# Changing a minibinder against 8-oxo-dGTP diphosphatase

The target is 8-oxo-dGTP diphosphatase from Bacillota.

Target sequence: MKQVTAAIIRQDNKVLIAQRAADDECGLLWEFPGGKLEEGETPEECITREIKEELNLDVEVIDIFTTSIYRYNSQDIKFTVFNVRLIGGNLRLNVHNQVKWVDINQLKNYNFMPADIEFVEKLVRDV

Starting binder sequence: SELEKKIAKILIQTFYEVREILKENGGDDPDSFEEIFQRLRRRRFKENGIDVDVSEDLLDKFFDKIFLKAS

Co-folded model of the target and the binder:
Amino acid sequence: MKQVTAAIIRQDNKVLIAQRAADDECGLLWEFPGGKLEEGETPEECITREIKEELNLDVEVIDIFTTSIYRYNSQDIKFTVFNVRLIGGNLRLNVHNQVKWVDINQLKNYNFMPADIEFVEKLVRDV
Amino acid sequence: SELEKKIAKILIQTFYEVREILKENGGDDPDSFEEIFQRLRRRRFKENGIDVDVSEDLLDKFFDKIFLKAS
């Protein structure tokens, strides 16, 4: 099983979204930042590491926002999406084209990676 | 490469489509997703002149880029 983490980083009624690099095959689509679990780490450790590596931000995990599972080639890909609190760091874009703080009601204006659309839908629904 | 971009585009559109099909049918069962995704992806590869015998390793790498965060 492959495991992937993502973060809902909130400030007030806004969430942080990140745009894939222009030279990526998925270029310019938006996502909630995160990454693939490495051997020996927990999902909470993974998301903390990924946000630091990608954005140079320090976050604290609050709880699980949602999970989802996709089956591909007889293997499962599990997403674990965390609610996190921003606690420090200085924003630096190490892998993304850009980031934006976006009101949840404006997320519909962005083209998301296919797997992230259900996270957007849940954010909108839970408001 | 142009071929890689074409493959990625087909896989992204297939993912969007399968998601809508499952949403309309009230399910997001992983087995149903894989069955429909593989059927539609193979058909679209054939329609676009893409060799359906693309190695599993190559397909896995493209799938990781399309489904996963590739940071």
């Amino acid at each position: 099983m492959k495991q992937v983490t993502a973060a809902i980083i909130r400030q007030d009624n806004k969430v942080l979204i990140a745009q894939r690099a222009a030279d990526d095959e998925c270029g310019l689509l938006w996502e909630f930042p995160g990454g693939k679990l490495e051997e020996g780490e927990t999902p909470e450790e993974c998301i903390t590491r990924e946000i630091k590596e990608e954005l140079n931000l320090d976050v604290e995990v609050i709880d699980i926002f949602t999970t989802s599972i996709y089956r591909y080639n007889s293997q499962d890909i599990k997403f674990t999406v965390f609610n996190v609190r921003l606690i420090g760091g200085n924003l630096r874009l190490n892998v993304h084209n850009q980031v934006k703080w976006v009101d949840i009601n404006q997320l519909k204006n962005y083209n998301f990676m296919p797997a992230d659309i259900e996270f957007v839908e849940k954010l909108v629904r839970d408001v | 490469s142009e071929l890689e971009k074409k493959i990625a585009k087909i896989l992204i559109q297939t993912f969007y489509e399968v998601r809508e099909i499952l949403k309309e049918n009230g399910g997001d069962d992983p087995d149903s997703f894989e069955e429909i995704f593989q059927r539609l992806r193979r058909r679209r590869f054939k329609e676009n002149g893409i060799d359906v015998d693309v190695s599993e390793d190559l397909l896995d790498k493209f799938f990781d880029k399309i489904f996963l965060k590739a940071s």

None of these binders has been made or tested; all structures and binding effects are computed predictions.

## Design 1: F15Y+Q38L+A70E

Predicted affinity is lower than for the starting binder, which remains the working design. In binder helix 1, F15 lies against target Y70, P114 and A115, whereas Y15 keeps only P114. Its added hydroxyl may fit this largely nonpolar patch poorly. Binder L38 also gives up marginal contacts and E70 gains a backbone hydrogen bond to target R20, so the cause is not isolated.

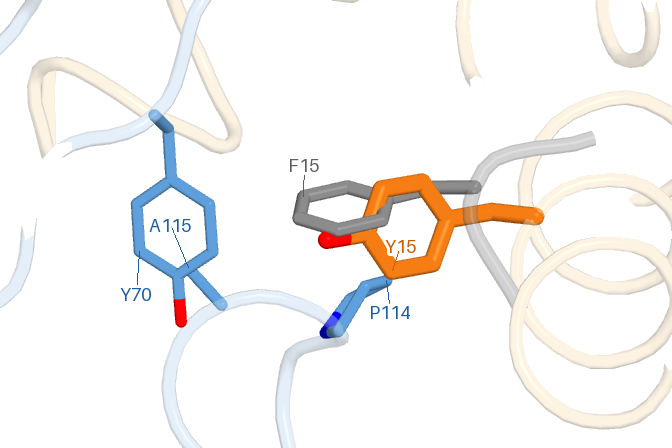
F15Y beside target Y70, P114 and A115, with the old side chain gray, the new one orange and target residues blue. The close-ups each come from a single predicted structure, whose polar contacts are dashed; the discussion ignores those that don't recur across predictions.

## Design 2: R19T+D31N+F33Y

This variant brings a predicted loss of affinity and is dropped. Binder R19 and D31 form salt bridges with target E121 and R71, respectively, which their neutral replacements cannot keep. In binder helix 2, Y33 loses the contact F33 makes with target Y70. Any of these losses could matter.

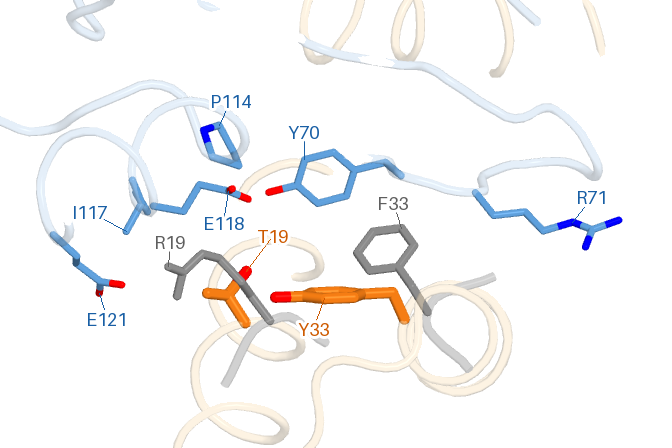
R19T and F33Y with target Y70, R71, I117 and E121.

## Design 3: L68F+A70L

Here, predicted binding is about the same, and the working design stays. In binder helix 3, the larger F68 reaches target K2, V4 and I77, while a backbone hydrogen bond to target R20 passes from binder position 68 to 70. Touching more surface does not necessarily help.

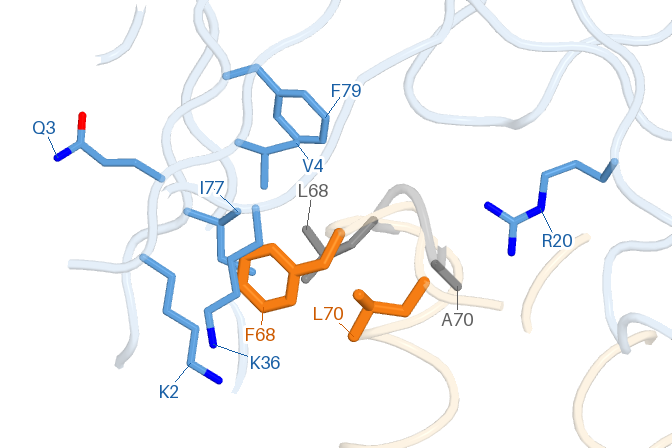
L68F and A70L with target K2, V4, R20, K36 and I77.

## Design 4: Y16F+D60Q

Grafting these changes onto the working design loosens its predicted grip, so neither is kept. Binder F16 still rests on target P114 and I117 but lacks the hydroxyl that bonds to the target's F112 backbone. Binder Q60 trades a hydrogen bond with target N73 for packing against Y72. The lost bonds plausibly explain the decline.

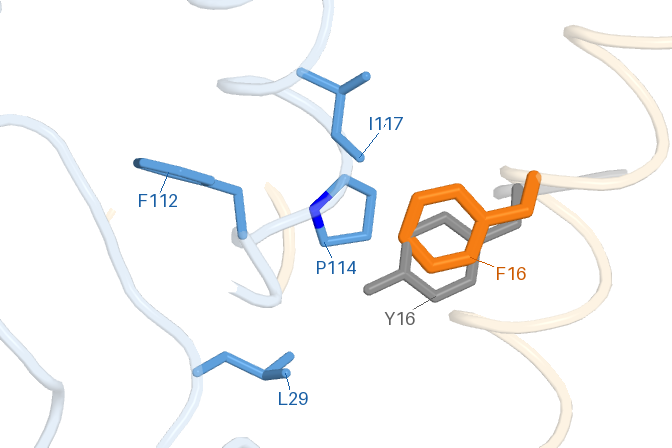
Y16F with target F112, P114 and I117.

## Design 5: F33I+K69D+S71Y

This variant is predicted to bind far worse and is discarded. No reliable bound structure emerges, leaving only the old contacts to interpret. Binder loop residue K69 lies along target V4, E31, G34 and G35, bonds to the F32 backbone and pairs with D116. Aspartate would put negative charge into this acidic site, although the other changes may also hurt.

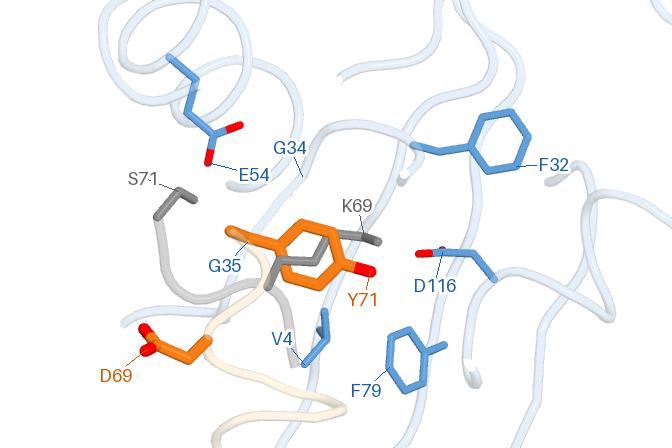
K69D and S71Y with target V4, F32, G34, G35 and D116.

## Design 6: F33V+F67N+K69M

Modelled affinity falls far below that of the working design, which stays. The binder again cannot be placed reliably. Methionine keeps much of binder K69's length without its charge, suggesting that shape alone is insufficient. However, the binder's F33 and F67 rings disappear too.

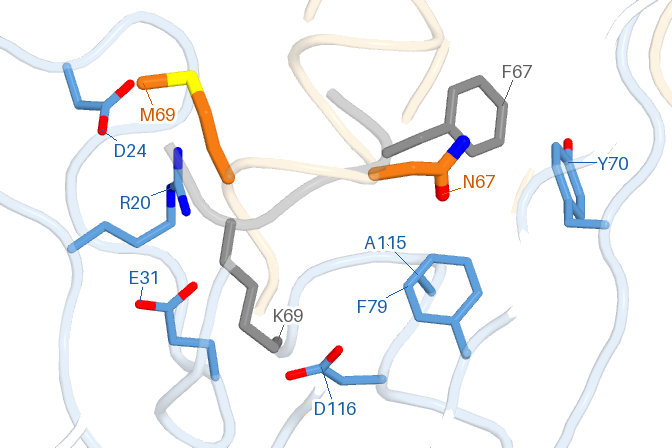
K69M and F67N with target E31, F79, A115 and D116.

## Design 7: E34D+I66P+K69S

The result is a large predicted loss, with no dependable structure, and nothing is kept. Serine lacks binder K69's reach and charge, and proline may distort helix 3. Shortening binder E34 could also break its hydrogen bonds to the target backbone at N73 and S74.

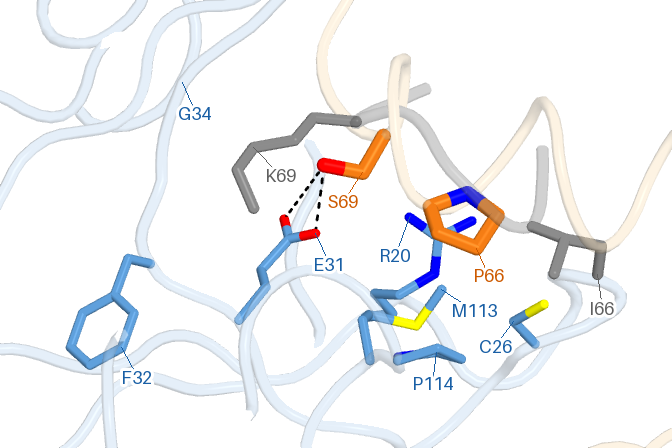
K69S and I66P with target C26, E31, F32, M113 and P114.

## Design 8: Q38L+L59A+A70E

The prediction here is better binding, and this becomes the working design. Binder A70 only grazes target R20, whereas E70 forms a salt bridge with target K36, as binder D64 now does. Binder positions 38 and 59 remain marginal to target Y72. Charge pairing is a plausible explanation, but Q38L+A70E also appears in design 1, so the accompanying change matters.

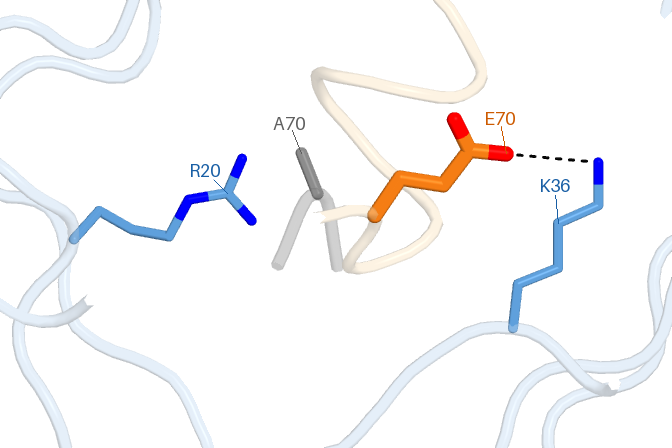
A70E with target R20 and K36.

## Design 9: A59L+E70L

Adding this pair greatly weakens the predicted grip, and it is set aside. Binder L70 cannot form the salt bridge to target K36, and the restored L59 makes no lasting contact. Binder F15 also separates from target Y70. This fits a useful role for binder E70 without excluding one for A59.

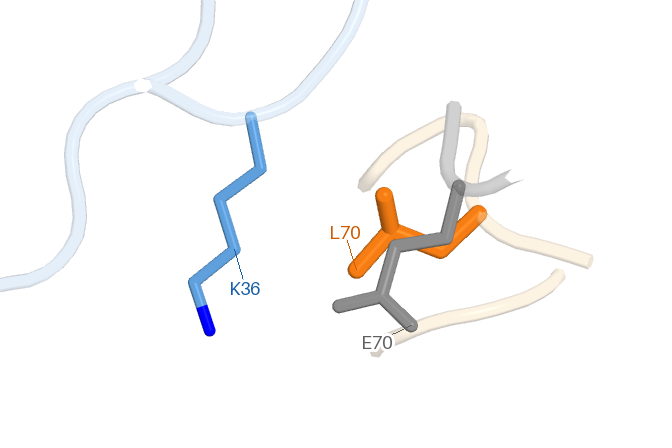
E70L with target K36.

## Design 10: F15H+F33Q+E34R

The variant is expected to bind far worse and is dropped. Its placement is uncertain, but both binder phenylalanines that touch target Y70 become more polar. Binder position 34 also turns positive beside target R71, which may cause repulsion.

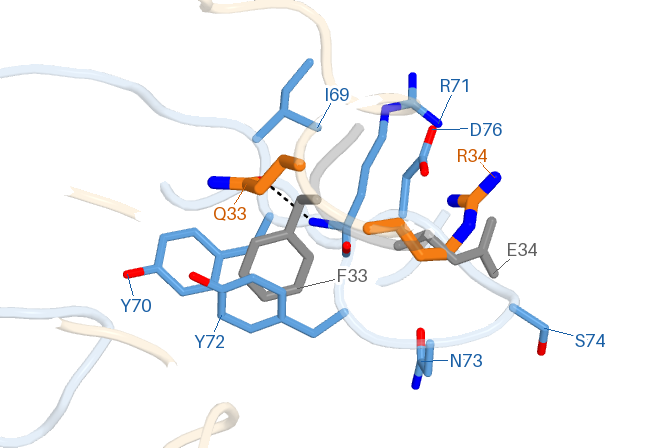
E34R and F33Q with target Y70, R71, N73 and S74.

## Design 11: F15Y+D60Q

Computed affinity is far lower, so the working design stands. Binder Y15 bonds to the target's P114 backbone but loses Y70 and A115, while binder A8 and I12 also shed contacts. Binder Q60 rests against target Y72 and bonds to N73. The losses along helix 1 suggest that tyrosine disturbs its seating.

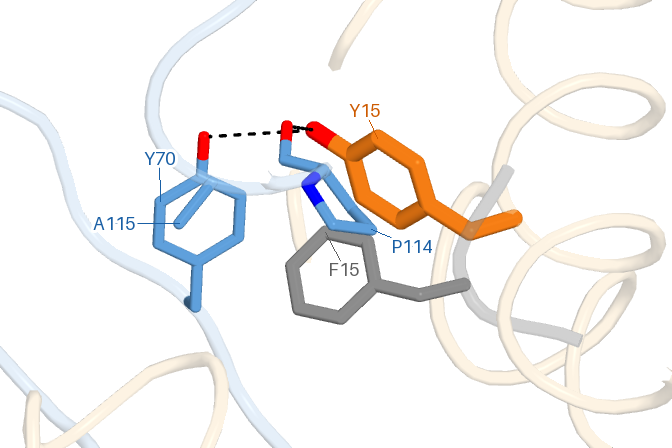
F15Y with target Y70, P114 and A115.

## Design 12: R41E+D60Q

This pair yields a predicted affinity gain and enters the working design. In binder helix 2, E41 retains arginine's hydrogen bond to target Y72 and adds packing. Binder Q60 replaces aspartate's bond to target Y72 with packing there and a bond to N73. A closer fit around that ring may help, though D60Q also occurs in weaker designs and cannot take the credit alone.

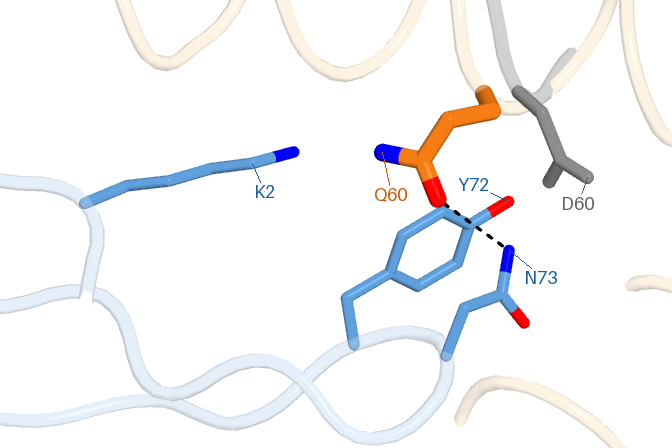
D60Q with target K2, Y72 and N73.

## Design 13: L11M+R19W

In this case, predicted binding is far worse, and both changes are dropped. Binder M11, like leucine, only brushes target Y72. Binder W19 touches target I117, E118 and E121, but a hydrogen bond replaces the E121 salt bridge. Binder E20 also comes near target E121, suggesting that this acidic patch needs a positive partner.

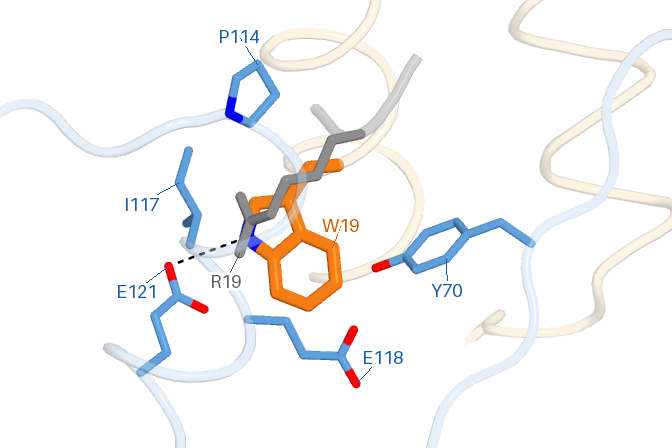
R19W with target I117, E118 and E121.

## Design 14: F15Y+Y16F+D31E

Introducing these changes sharply loosens the modelled grip, so none is retained. No trustworthy structure shows why. The binder gains a hydroxyl at nonpolar position 15 and loses the one that bonds to target F112. Binder E31 keeps its charge, but its length may alter pairing with target R71.

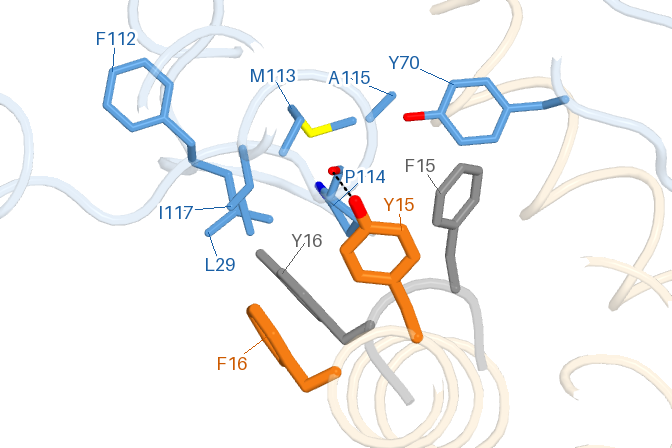
F15Y and Y16F with target Y70, F112, P114 and I117.

## Design 15: E4L+F15Y

This variant is predicted to bind far worse and is discarded. Binder L4 hardly reaches target E25. Binder Y15 hydrogen-bonds to target Y70 and the P114 backbone, yet loses packing against Y70 and A115. New hydrogen bonds apparently need not repay a disturbed fit.

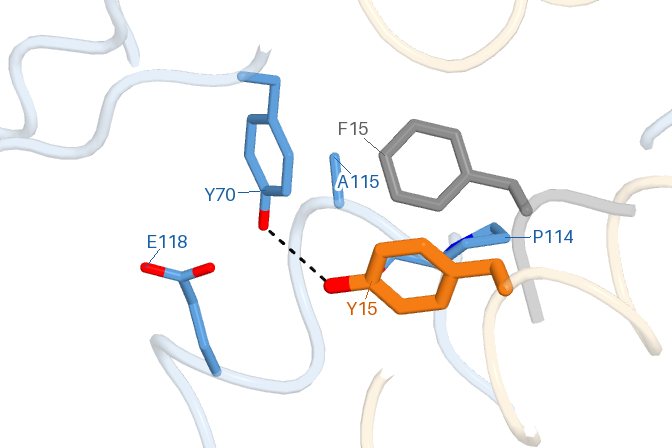
F15Y with target Y70, P114, A115 and E118.

## Design 16: F15Y+I66L

Predicted affinity is far below that of the working design, which remains. Binder Y15 now both packs against and bonds to target Y70, but binder Y16 loses target F112 and P114. Binder L66 gains nonpolar contacts while losing a backbone bond to target R20. Accommodating the tyrosine may come at its neighbour's expense.

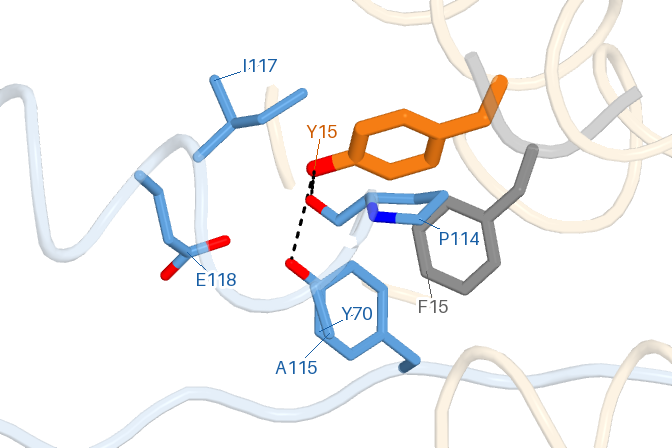
F15Y with target Y70, P114, A115 and I117.

## Design 17: E34Q+K65R+L68A

The outcome is roughly equal predicted affinity, leaving the working design unchanged. Binder Q34 preserves the bonds to the target's N73 and S74 backbone, and binder R65 keeps the salt bridge to target E25. Binder A68 retains only target I77. Hydrogen bonding therefore seems more important than negative charge at binder position 34, and bulk seems dispensable at 68.

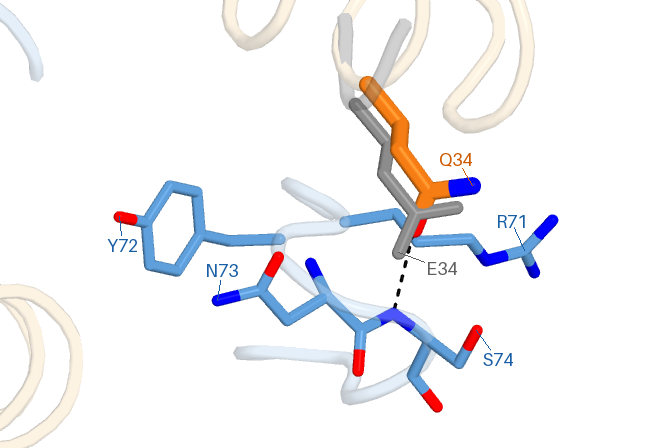
E34Q with target R71, N73 and S74.

## Design 18: I12L+L68I+E70Q

This time the prediction is weaker binding, and the changes are not kept. Binder L12 shifts from target C26 to L29 and P114, while binder I68 leaves target K2, V4 and I77. Neutral binder Q70 finds new partners, including target R20, V95 and H96, but loses the K36 salt bridge, a possible contributor to the decline.

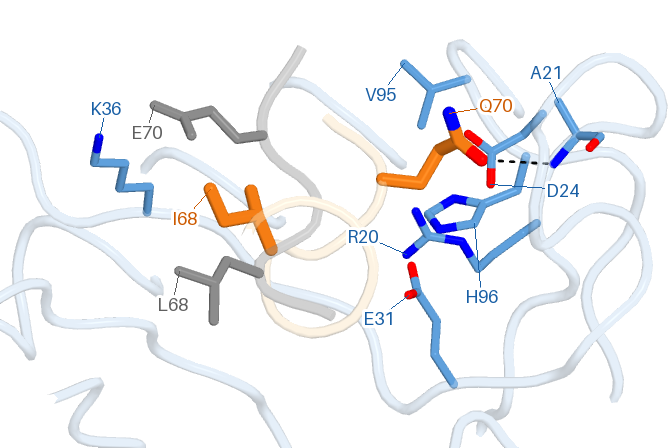
E70Q and L68I, with the old binder laid onto the new pose, beside target R20, K36, V95 and H96.

## The final design

The best overall is design 12, carrying Q38L+R41E+L59A+D60Q+A70E. It is predicted to bind far better than the start, with a confidently modelled interface.

Final sequence: SELEKKIAKILIQTFYEVREILKENGGDDPDSFEEIFLRLERRRFKENGIDVDVSEDLAQKFFDKIFLKES

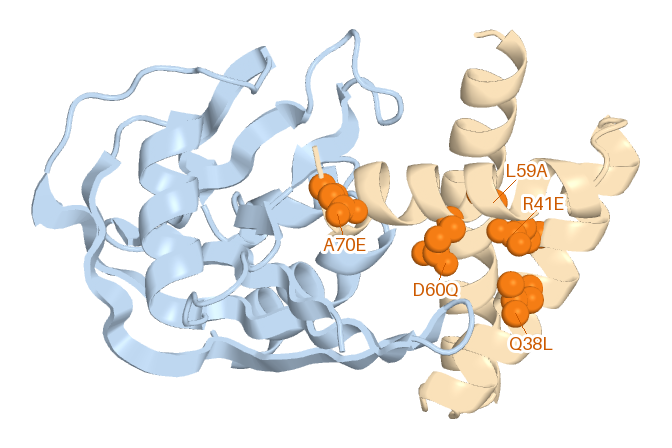
The final complex, with the target pale blue, the binder pale orange and side chains that differ from the start as orange spheres.

## What this target wants from a binder

Because the changes come in groups, preferences at single positions are inferences.

On binder helix 1, the predictions favor phenylalanine at 15 against target Y70, P114 and A115, tyrosine at 16 to reach the target's F112 backbone, and a positive residue at 19 facing target E121. On helices 2 and 3, they favor binder D31 opposite target R71, binder F33 against target Y70, and glutamate or glutamine at 34. Binder E41 and Q60 together suit target Y72 and N73. In the binder's terminal loop, K69 suits the acidic site around target E31, and E70 complements target K36.

The predictions disfavor removing the charges at binder positions 19, 69 and 70, or making 15 and 33 more polar. Every design containing F15Y fares worse, even when it adds hydrogen bonds. Binder position 68 appears more forgiving of size, but extra contact alone does not ensure better predicted binding.